# A nanobody at the helix and strand surface of an acylphosphatase

The target was an acylphosphatase from an unclassified member of Candidatus Cloacimonadota; the sequence used may represent one domain of the protein.

Target sequence: MHSWKIIARGRVQGVGFRHYAQTCARRCGITGYVRNLYDGSVLIEATGDQESLNRFCELLRNANRFIDVRELEIIEQDKTVMYNDFQIL

The binder was a nanobody (VHH) of 118 residues, with this starting sequence: EVQLVESGGGLVQPGGSLRLSCAASAIIIRFLTMSWVRQAPGKGLEWIGRIGARGETDYNPSLKSLVTISRDNSKNTLYLQMNSLRAEDTATYYCARYDVETGGLDYWGQGTTVTVSS

Folding the sequences together gives this model.
């Protein structure tokens, strides 16, 4: 189990991305949360096994025609944080 | 902590080839735009090229025929292949992350020095 801090950049606010991320997280067995940041990016804190986290990030990058994820900045966290679900904040 | 560590520099003869590596830790480069830049002694920074999150490459036109940027996501490592090296390629070579929000380079390595000399 690993925890990743993920910053999504691109056209990711106001286009349904947080809901898409929640759907992807639940499909991949990822727990954590997603929220908008002031600078127009989206923060995700995600916990899961490495294979599930990799798949989750591939789905995030390849969303739909309205969401344009240009980059994902992923920082591996030293400590694993356990969550019960994946929530939109 | 996030680190980028360049390696593979050294002394090489004119006409030779060299592959530089940039190993990343605590940051995953798979989904980032990454760049190579060099600085010759007493000169400013010269952009070499970049590789985007989906593998698209863009090079300095004056260097395009001499360099190739690649990435091995399984090793979280960026590469710069250089061929037909000349004395003017003597420089410190840096890898850096291109921040699409600021348009600038952040998360810099410490550099690896290449010397092209007989």
């Amino acid at each position: 189990m690993h925890s990743w801090k993920i910053i999504a950049r691109g056209r990711v606010q106001g286009v349904g991305f947080r809901h898409y991320a929640q759907t992807c997280a639940r499909r991949c067995g990822i727990t954590g949360y997603v929220r908008n940041l002031y600078d127009g990016s989206v923060l995700i804190e995600a916990t899961g096994d490495q294979e599930s986290l990799n798949r989750f990030c591939e789905l995030l990058r390849n969303a739909n025609r309205f969401i344009d994820v240009r980059e994902l900045e992923i920082i591996e966290q030293d400590k694993t944080v356990m969550y019960n679900d994946f929530q939109i904040l | 902590e996030v680190q980028l560590v360049e390696s593979g520099g050294g002394l090489v003869q004119p006409g030779g080839s060299l592959r530089l590596s940039c190993a990343a830790s605590a940051i995953i480069i798979r989904f980032l735009t990454m760049s190579w830049v060099r600085q010759a002694p007493g000169k400013g920074l010269e952009w070499i090229g970049r590789i985007g999150a989906r593998g698209e490459t863009d090079y300095n036109p004056s260097l395009k025929s001499l360099v190739t940027i690649s990435r091995d996501n399984s090793k979280n490592t960026l590469y710069l292949q250089m061929n037909s090296l000349r004395a003017e390629d003597t420089a410190t070579y840096y890898c850096a992350r291109y921040d699409v929000e600021t348009g600038g380079l952040d998360y810099w390595g410490q550099g690896t020095t290449v010397t092209v000399s007989s």

The site on the target comprised helical residues (Asn54, Cys57, Glu58 and Arg61), the loop residue Asn62, and strand residues (Trp4, Arg9, Gly10 and the stretch from Val69 to Glu76). Numbering is sequential along each chain and follows no antibody scheme.

Effects on binding were inferred from modelled complexes, so structures and outcomes alike were computed, not measured. Each mutant was made from, and compared with, the best design up to that point, called the baseline.

## The CDR1 side of the interface

The first mutant changed binder threonine 33 to asparagine, which on this prediction would make binding no different. Neither version could be placed reliably on the target, so there were no contacts to compare. The starting design remained the baseline.

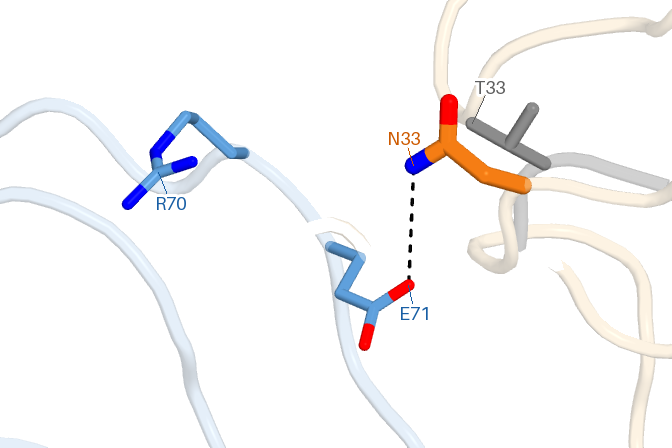
Threonine 33 to asparagine, with the old side chain in gray, the new one in orange, and target Arg70 and Glu71 in blue. Each close-up shows one of several predicted models, with close polar atoms joined by dashes; only those that persist from model to model count as bonds in the text.

Isoleucine 28 to lysine was paired with phenylalanine 31 to leucine. Of the two designs, the better predicted binder was the baseline. Both lacked a dependable binding geometry, leaving the difference unexplained.

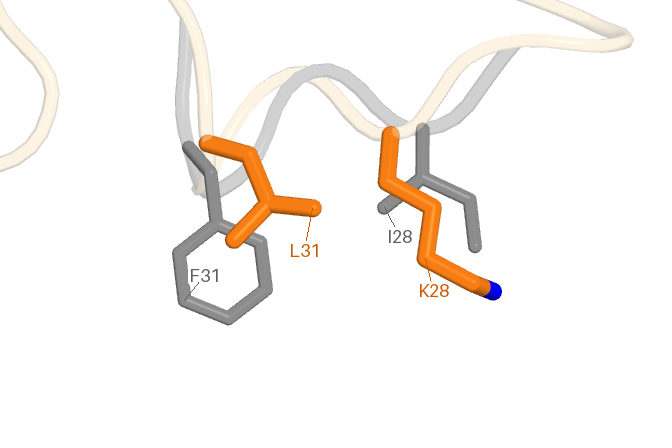
Isoleucine 28 to lysine and phenylalanine 31 to leucine, with the old binder laid onto the new pose and no target residue near enough to draw.

The model estimated that phenylalanine 31 to tyrosine boosted binding greatly. The complex now had a defined arrangement, in which binder Tyr31 lay against target Cys57, Glu58, Arg61, Leu72 and Ile74, hydrogen-bonded to Glu58 and paired its backbone with that of Leu72. Tyrosine differs from phenylalanine only by a hydroxyl, which probably secured the ring between helix and strand. This mutant became the baseline.

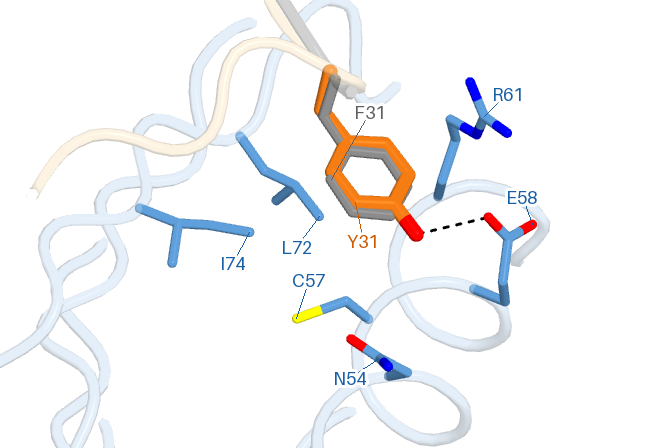
Phenylalanine 31 to tyrosine, among target Cys57, Glu58, Arg61, Leu72 and Ile74.

Once tyrosine 31 to phenylalanine and, in CDR2, arginine 54 to lysine were introduced, the predicted interaction was severely undermined. Binder Arg54 had rested on target Arg61 and hydrogen-bonded to its backbone and to Asn62, but the mutant had no reliable placement. Removing the Tyr31 hydroxyl reversed the preceding gain and could have been sufficient, although the lysine's share could not be separated here.

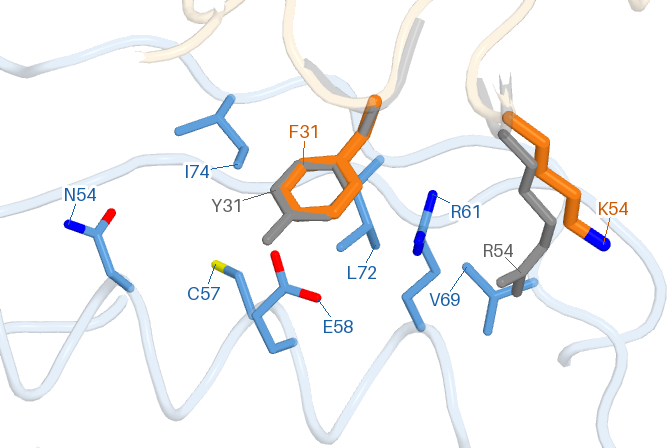
Tyrosine 31 to phenylalanine and arginine 54 to lysine, with target Glu58, Arg61, Val69 and Leu72.

Isoleucine 27 to valine together with tyrosine 31 to tryptophan would, on this prediction, make binding far weaker. Binder Ile27 had leaned on target Ile75; with both changes, the binding geometry became uncertain. Tryptophan is bulkier than tyrosine and carries its hydrogen-bond donor elsewhere, so it may have fitted poorly, though the shorter valine could also have contributed.

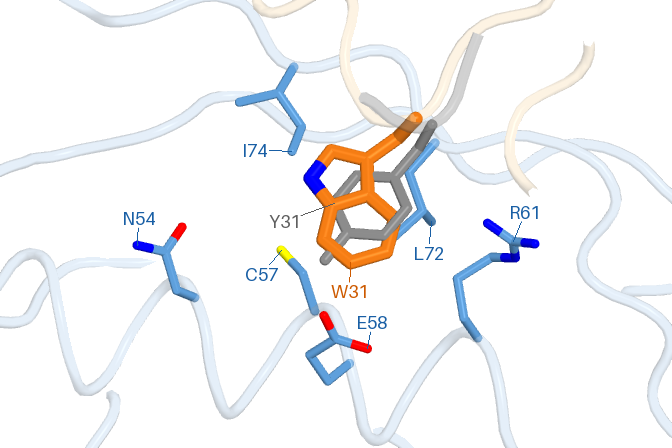
Tyrosine 31 to tryptophan, with target Cys57, Glu58, Arg61, Leu72 and Ile74.

Between the baseline and the mutant carrying alanine 26 to glycine, the better predicted binder was the baseline. Both residues formed a main-chain hydrogen bond with target Glu76, so the contacts did not explain the loss. Glycine's flexibility may have made the loop costlier to order.

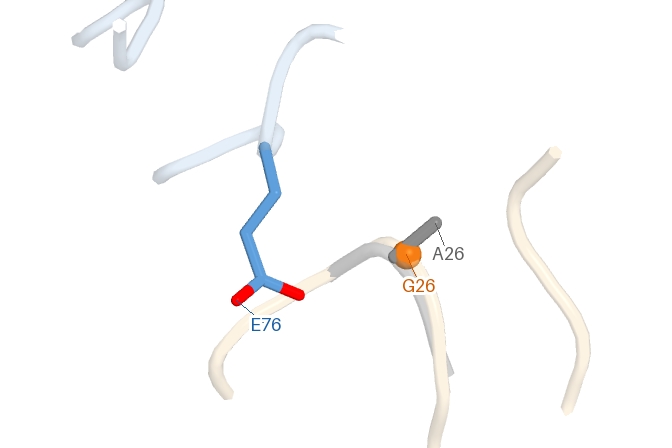
Alanine 26 to glycine, beside target Glu76.

## CDR3 and the charged strand surface

The model estimated that glutamate 101 to arginine boosted binding. Both side chains lay against target Arg9, and the new one brought a positive charge close to another. Target Glu71 also lost its hydrogen bonds with binder Thr33 and its salt bridge with binder Arg97. These contacts did not account for the gain, but Arg101 was carried forward.

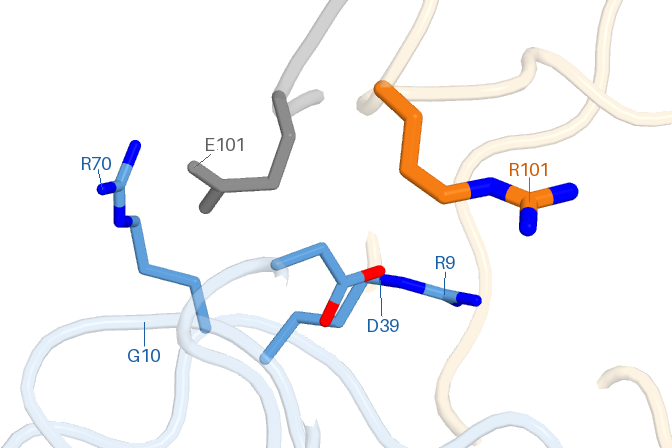
Glutamate 101 to arginine, with target Arg9, Gly10, Asp39 and Arg70.

Once valine 100 was changed to glutamine, the computed interaction stayed about as strong as in the baseline. Packing against target Glu71 gave way to hydrogen bonds with Arg70 and Glu71. Elsewhere in the binder, Thr33 regained its bonds to Glu71 and Arg101 formed a salt bridge with target Asp39, while Ile28 lost touch with target Glu76. The new polar bonds may only have repaid the cost of shedding water. The substitution was not kept.

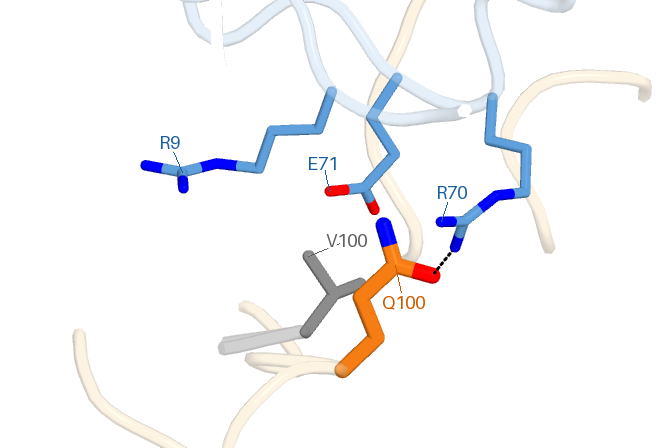
Valine 100 to glutamine, with target Arg9, Arg70 and Glu71.

Tyrosine 98 to histidine combined with valine 100 to leucine was predicted to make binding stronger. Binder residue 98 only grazed target Glu71 in either form, whereas residue 100 shifted its packing from Glu71 to Arg70, and binder Tyr107 gained a hydrogen bond to target Glu73. Leucine may have suited the hydrocarbon stem of the arginine, but neither substitution was tested alone. Both entered the baseline.

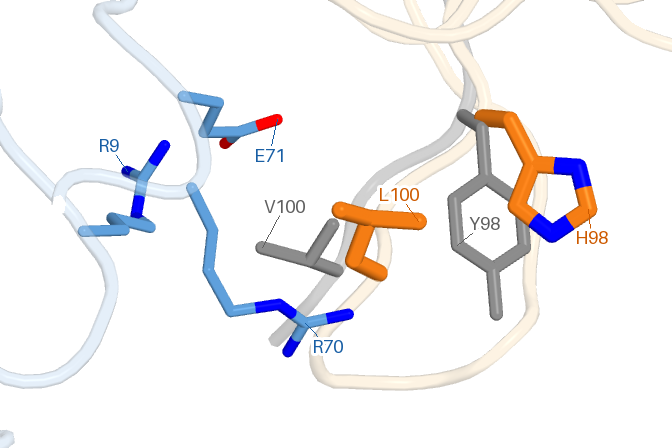
Tyrosine 98 to histidine and valine 100 to leucine, with target Arg9, Arg70 and Glu71.

## CDR1 and CDR3 along the strand

Alanine 26 to arginine was next paired with tyrosine 31 to glutamine. Of the two designs, the baseline was by far the better predicted binder. The mutant had no trustworthy orientation, whereas Ala26 and Tyr31 had paired with the target backbone at Glu76 and Leu72. Glutamine can form hydrogen bonds but offers no ring for packing, a plausible cause that could not be separated from the effect of the arginine.

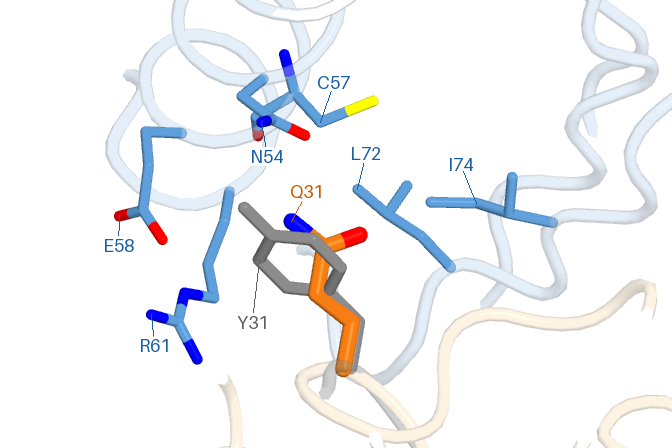
Tyrosine 31 to glutamine, with the mutant laid onto the earlier pose beside target Cys57, Glu58, Arg61 and Leu72.

By the model's estimate, aspartate 99 to serine left binding essentially unchanged. Neither residue made lasting contact with the target, which probably explained the tolerance. Nearby, binder Leu100 gained contact with target Arg9, and binder Arg101 lost contact with target Asp39. The baseline kept its aspartate.

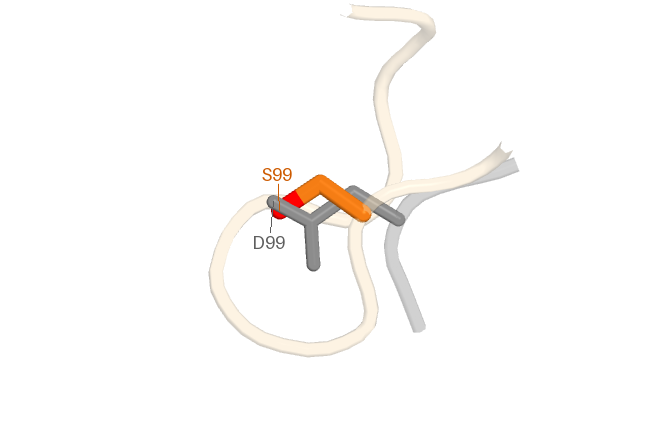
Aspartate 99 to serine, with no target residue near enough to draw.

With tyrosine 31 changed to proline and arginine 97 to threonine, the predicted interaction was greatly weakened, and no dependable complex emerged. In this baseline, binder Arg97 had formed salt bridges with target Glu71 and Glu73, which neutral threonine cannot do. Proline lacks the aromatic ring, hydroxyl and backbone amide hydrogen of tyrosine. Either change could have done the damage.

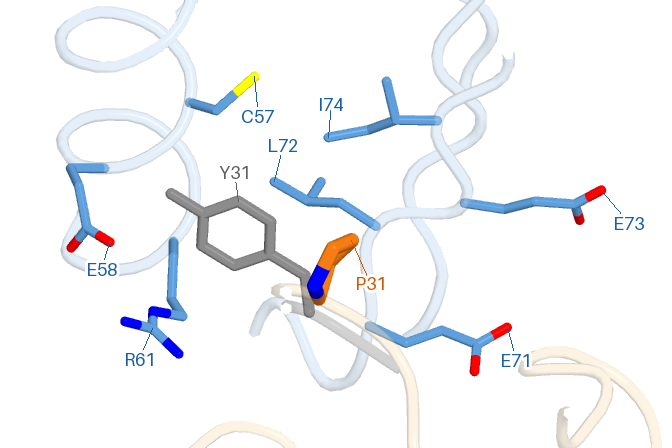
Tyrosine 31 to proline, with the mutant laid onto the earlier pose beside target Glu58, Arg61 and Glu71 to Ile74.

## CDR2, CDR3 and the target's arginines

Arginine 54 to lysine, now made alone, would on this prediction weaken binding. Despite their like charges, binder Arg54 had lain against target Arg61, hydrogen-bonding to its backbone and to Asn62. Lysine merely brushed Arg61. Because the charge was conserved, the loss pointed to arginine's reach and its flat guanidinium group. Arg54 stayed.

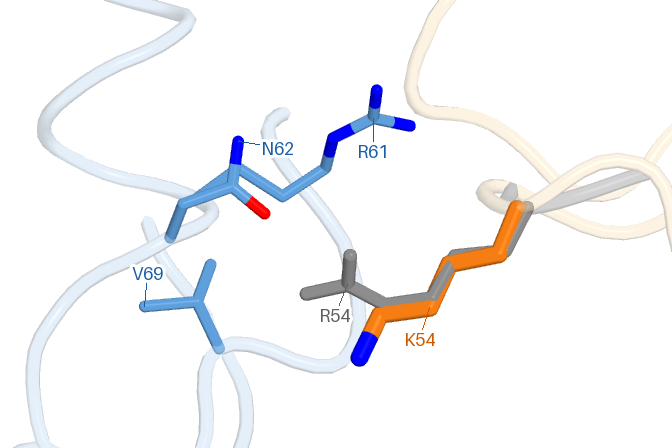
Arginine 54 to lysine, with target Arg61, Asn62 and Val69.

Leucine 100 to tyrosine came with tyrosine 107 to phenylalanine, and of the two designs the better predicted binder was the mutant. Where Leu100 had touched target Arg70, Tyr100 spread across Arg9, Arg70 and Glu71. Phe107 gave up the hydrogen bond to target Glu73, binder Arg101 lost contact with target Asp39, and binder Arg97 no longer sat near the like charge of Arg9. Broader packing and reduced repulsion may have outweighed the losses, although neither substitution was isolated. Both were carried forward.

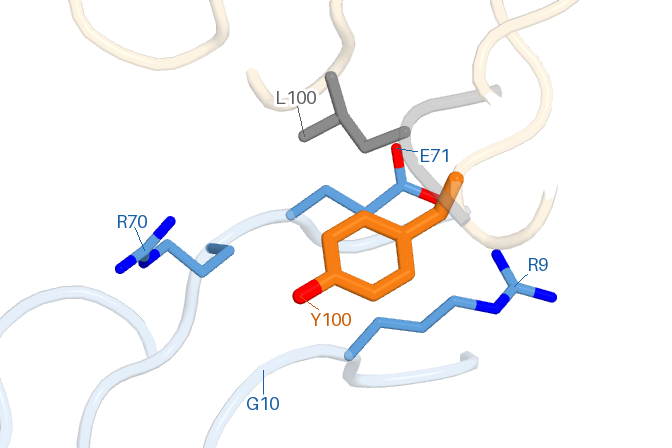
Leucine 100 to tyrosine, with target Arg9, Gly10, Arg70 and Glu71.

The model estimated that arginine 54 to tryptophan did not appreciably change binding. The indole lay against target Arg61 and Asn62 without arginine's hydrogen bonds, but also without its charge repulsion. Taken with the lysine result, this suggested that a broad, flat group mattered more here than positive charge. The baseline was retained.

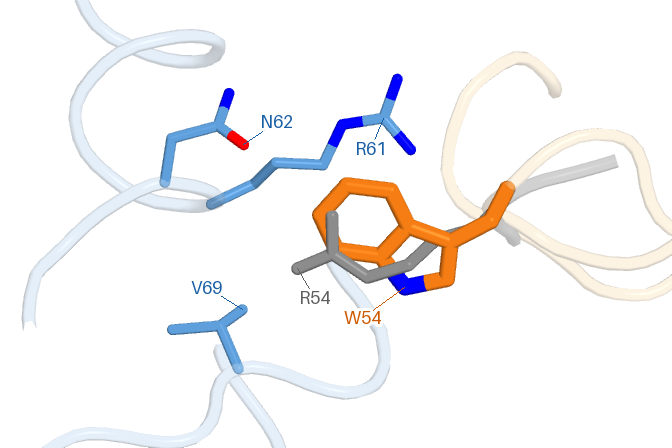
Arginine 54 to tryptophan, with target Arg61, Asn62 and Val69.

## CDR1 between helix and strand

Once tyrosine 31 to aspartate and leucine 32 to valine were introduced, the computed interaction was severely undermined, and the binder's position became uncertain. Aspartate would put a short, negative side chain near target Glu58 in place of a well-packed ring. Binder Leu32 had rested on target Glu73, so shortening it may have added to the loss.

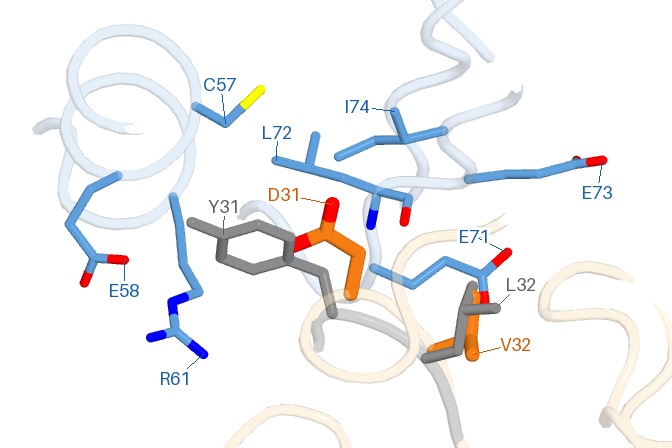
Tyrosine 31 to aspartate and leucine 32 to valine, with the mutant laid onto the earlier pose beside target Glu58, Arg61, Leu72 and Glu73.

Tyrosine 31 to phenylalanine, on its own, was predicted to make binding far weaker. The ring still sat among target Cys57, Glu58, Arg61, Leu72 and Ile74, but the hydrogen bonds to the side chain and backbone of Glu58 disappeared, as did the main-chain pairing with Leu72. This comparison isolated the hydroxyl, which appeared both to bond to the helix and to help align the loop with the strand.

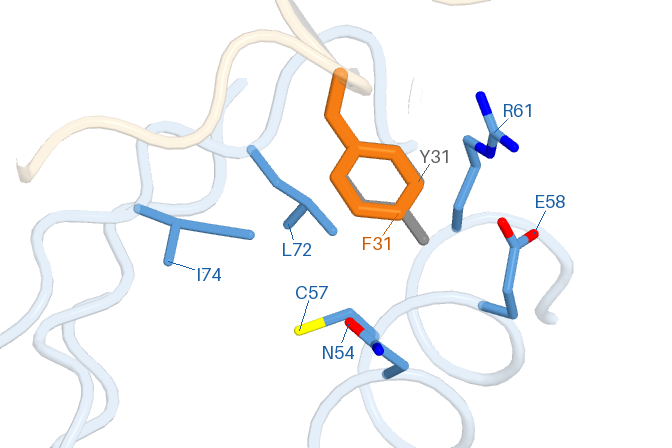
Tyrosine 31 to phenylalanine, among target Cys57, Glu58, Arg61, Leu72 and Ile74.

Between the baseline and the mutant carrying isoleucine 28 to tyrosine, the better predicted binder was the baseline. Both residues contacted target Trp4 and Ile74 and paired with the Ile74 backbone, while tyrosine exchanged packing against Glu76 for a hydrogen bond to it. The compact, branched isoleucine probably fitted this largely nonpolar patch better.

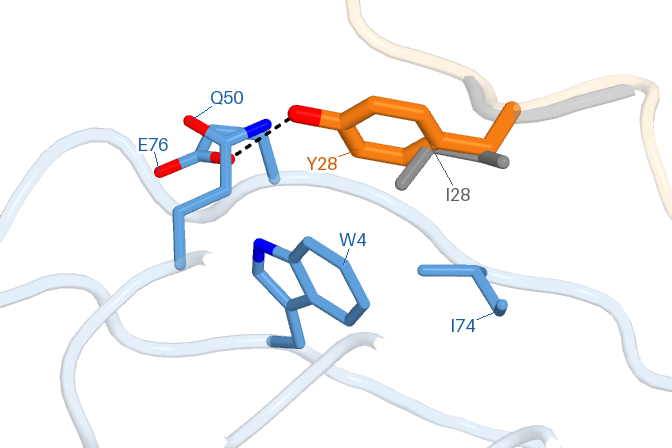
Isoleucine 28 to tyrosine, with target Trp4, Gln50, Ile74 and Glu76.

The model estimated that tyrosine 31 to leucine diminished binding greatly. Whereas Tyr31 had bridged the target's helix and strand, the mutant could not be placed with any certainty. Leucine has neither ring nor hydroxyl, and nonpolar bulk alone was apparently insufficient.

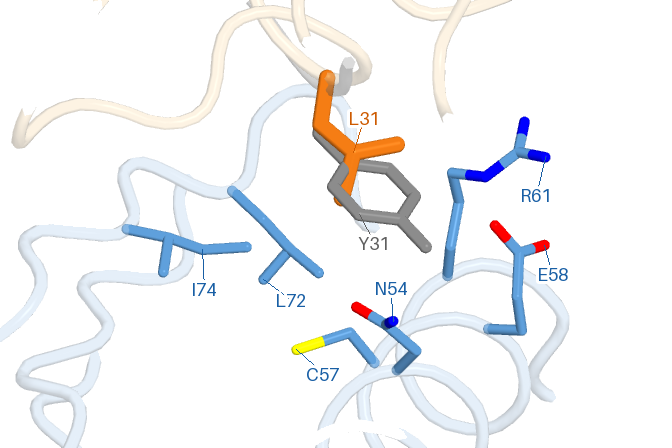
Tyrosine 31 to leucine, with target Cys57, Glu58, Arg61, Leu72 and Ile74.

## The interface as a whole

The best design in the series differed from the start by Tyr31, His98, Tyr100, Arg101 and Phe107. It was predicted to bind far better than the starting design, with a confidently modelled interface.

Its sequence was: EVQLVESGGGLVQPGGSLRLSCAASAIIIRYLTMSWVRQAPGKGLEWIGRIGARGETDYNPSLKSLVTISRDNSKNTLYLQMNSLRAEDTATYYCARHDYRTGGLDFWGQGTTVTVSS

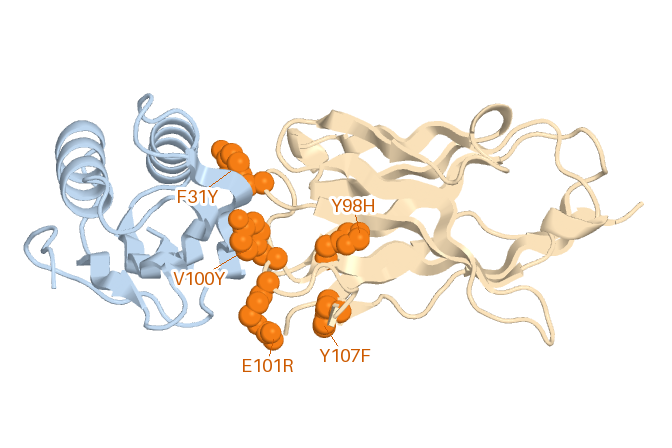
The whole final complex, with the target in pale blue, the binder in pale orange and the side chains that differ from the start as orange spheres.

Above all, the predictions favored tyrosine at binder position 31, with its ring between helix and strand and its hydroxyl available to target Glu58. Around it, CDR1 ran along the target strand, with binder Ala26, Ile28 and Tyr31 pairing with the backbones of Glu76, Ile74 and Leu72, respectively. Alanine was preferred to glycine at 26, and isoleucine to tyrosine at 28. Binder Val2 and Ile27 covered target Ile75, Leu32 lay on target Glu73, and Arg30 and Arg97 formed salt bridges with target Glu58 and Glu73, although none of these was varied alone.

In CDR2, where the Ala53 backbone bonded to target Arg61, the predictions favored a large, flat-ended side chain at 54, either arginine or tryptophan. In CDR3 they favored arginine over glutamate at 101, for no evident structural reason. They also favored designs with broader packing from position 100 onto target Arg9, Arg70 and Glu71, though that evidence came from paired substitutions.

The changes to avoid, on these predictions, were replacement of Tyr31, even by phenylalanine, along with glycine at 26, tyrosine at 28 and lysine at 54. Extra hydrogen bonds, such as those of Gln100 and Tyr28, did not by themselves improve predicted binding.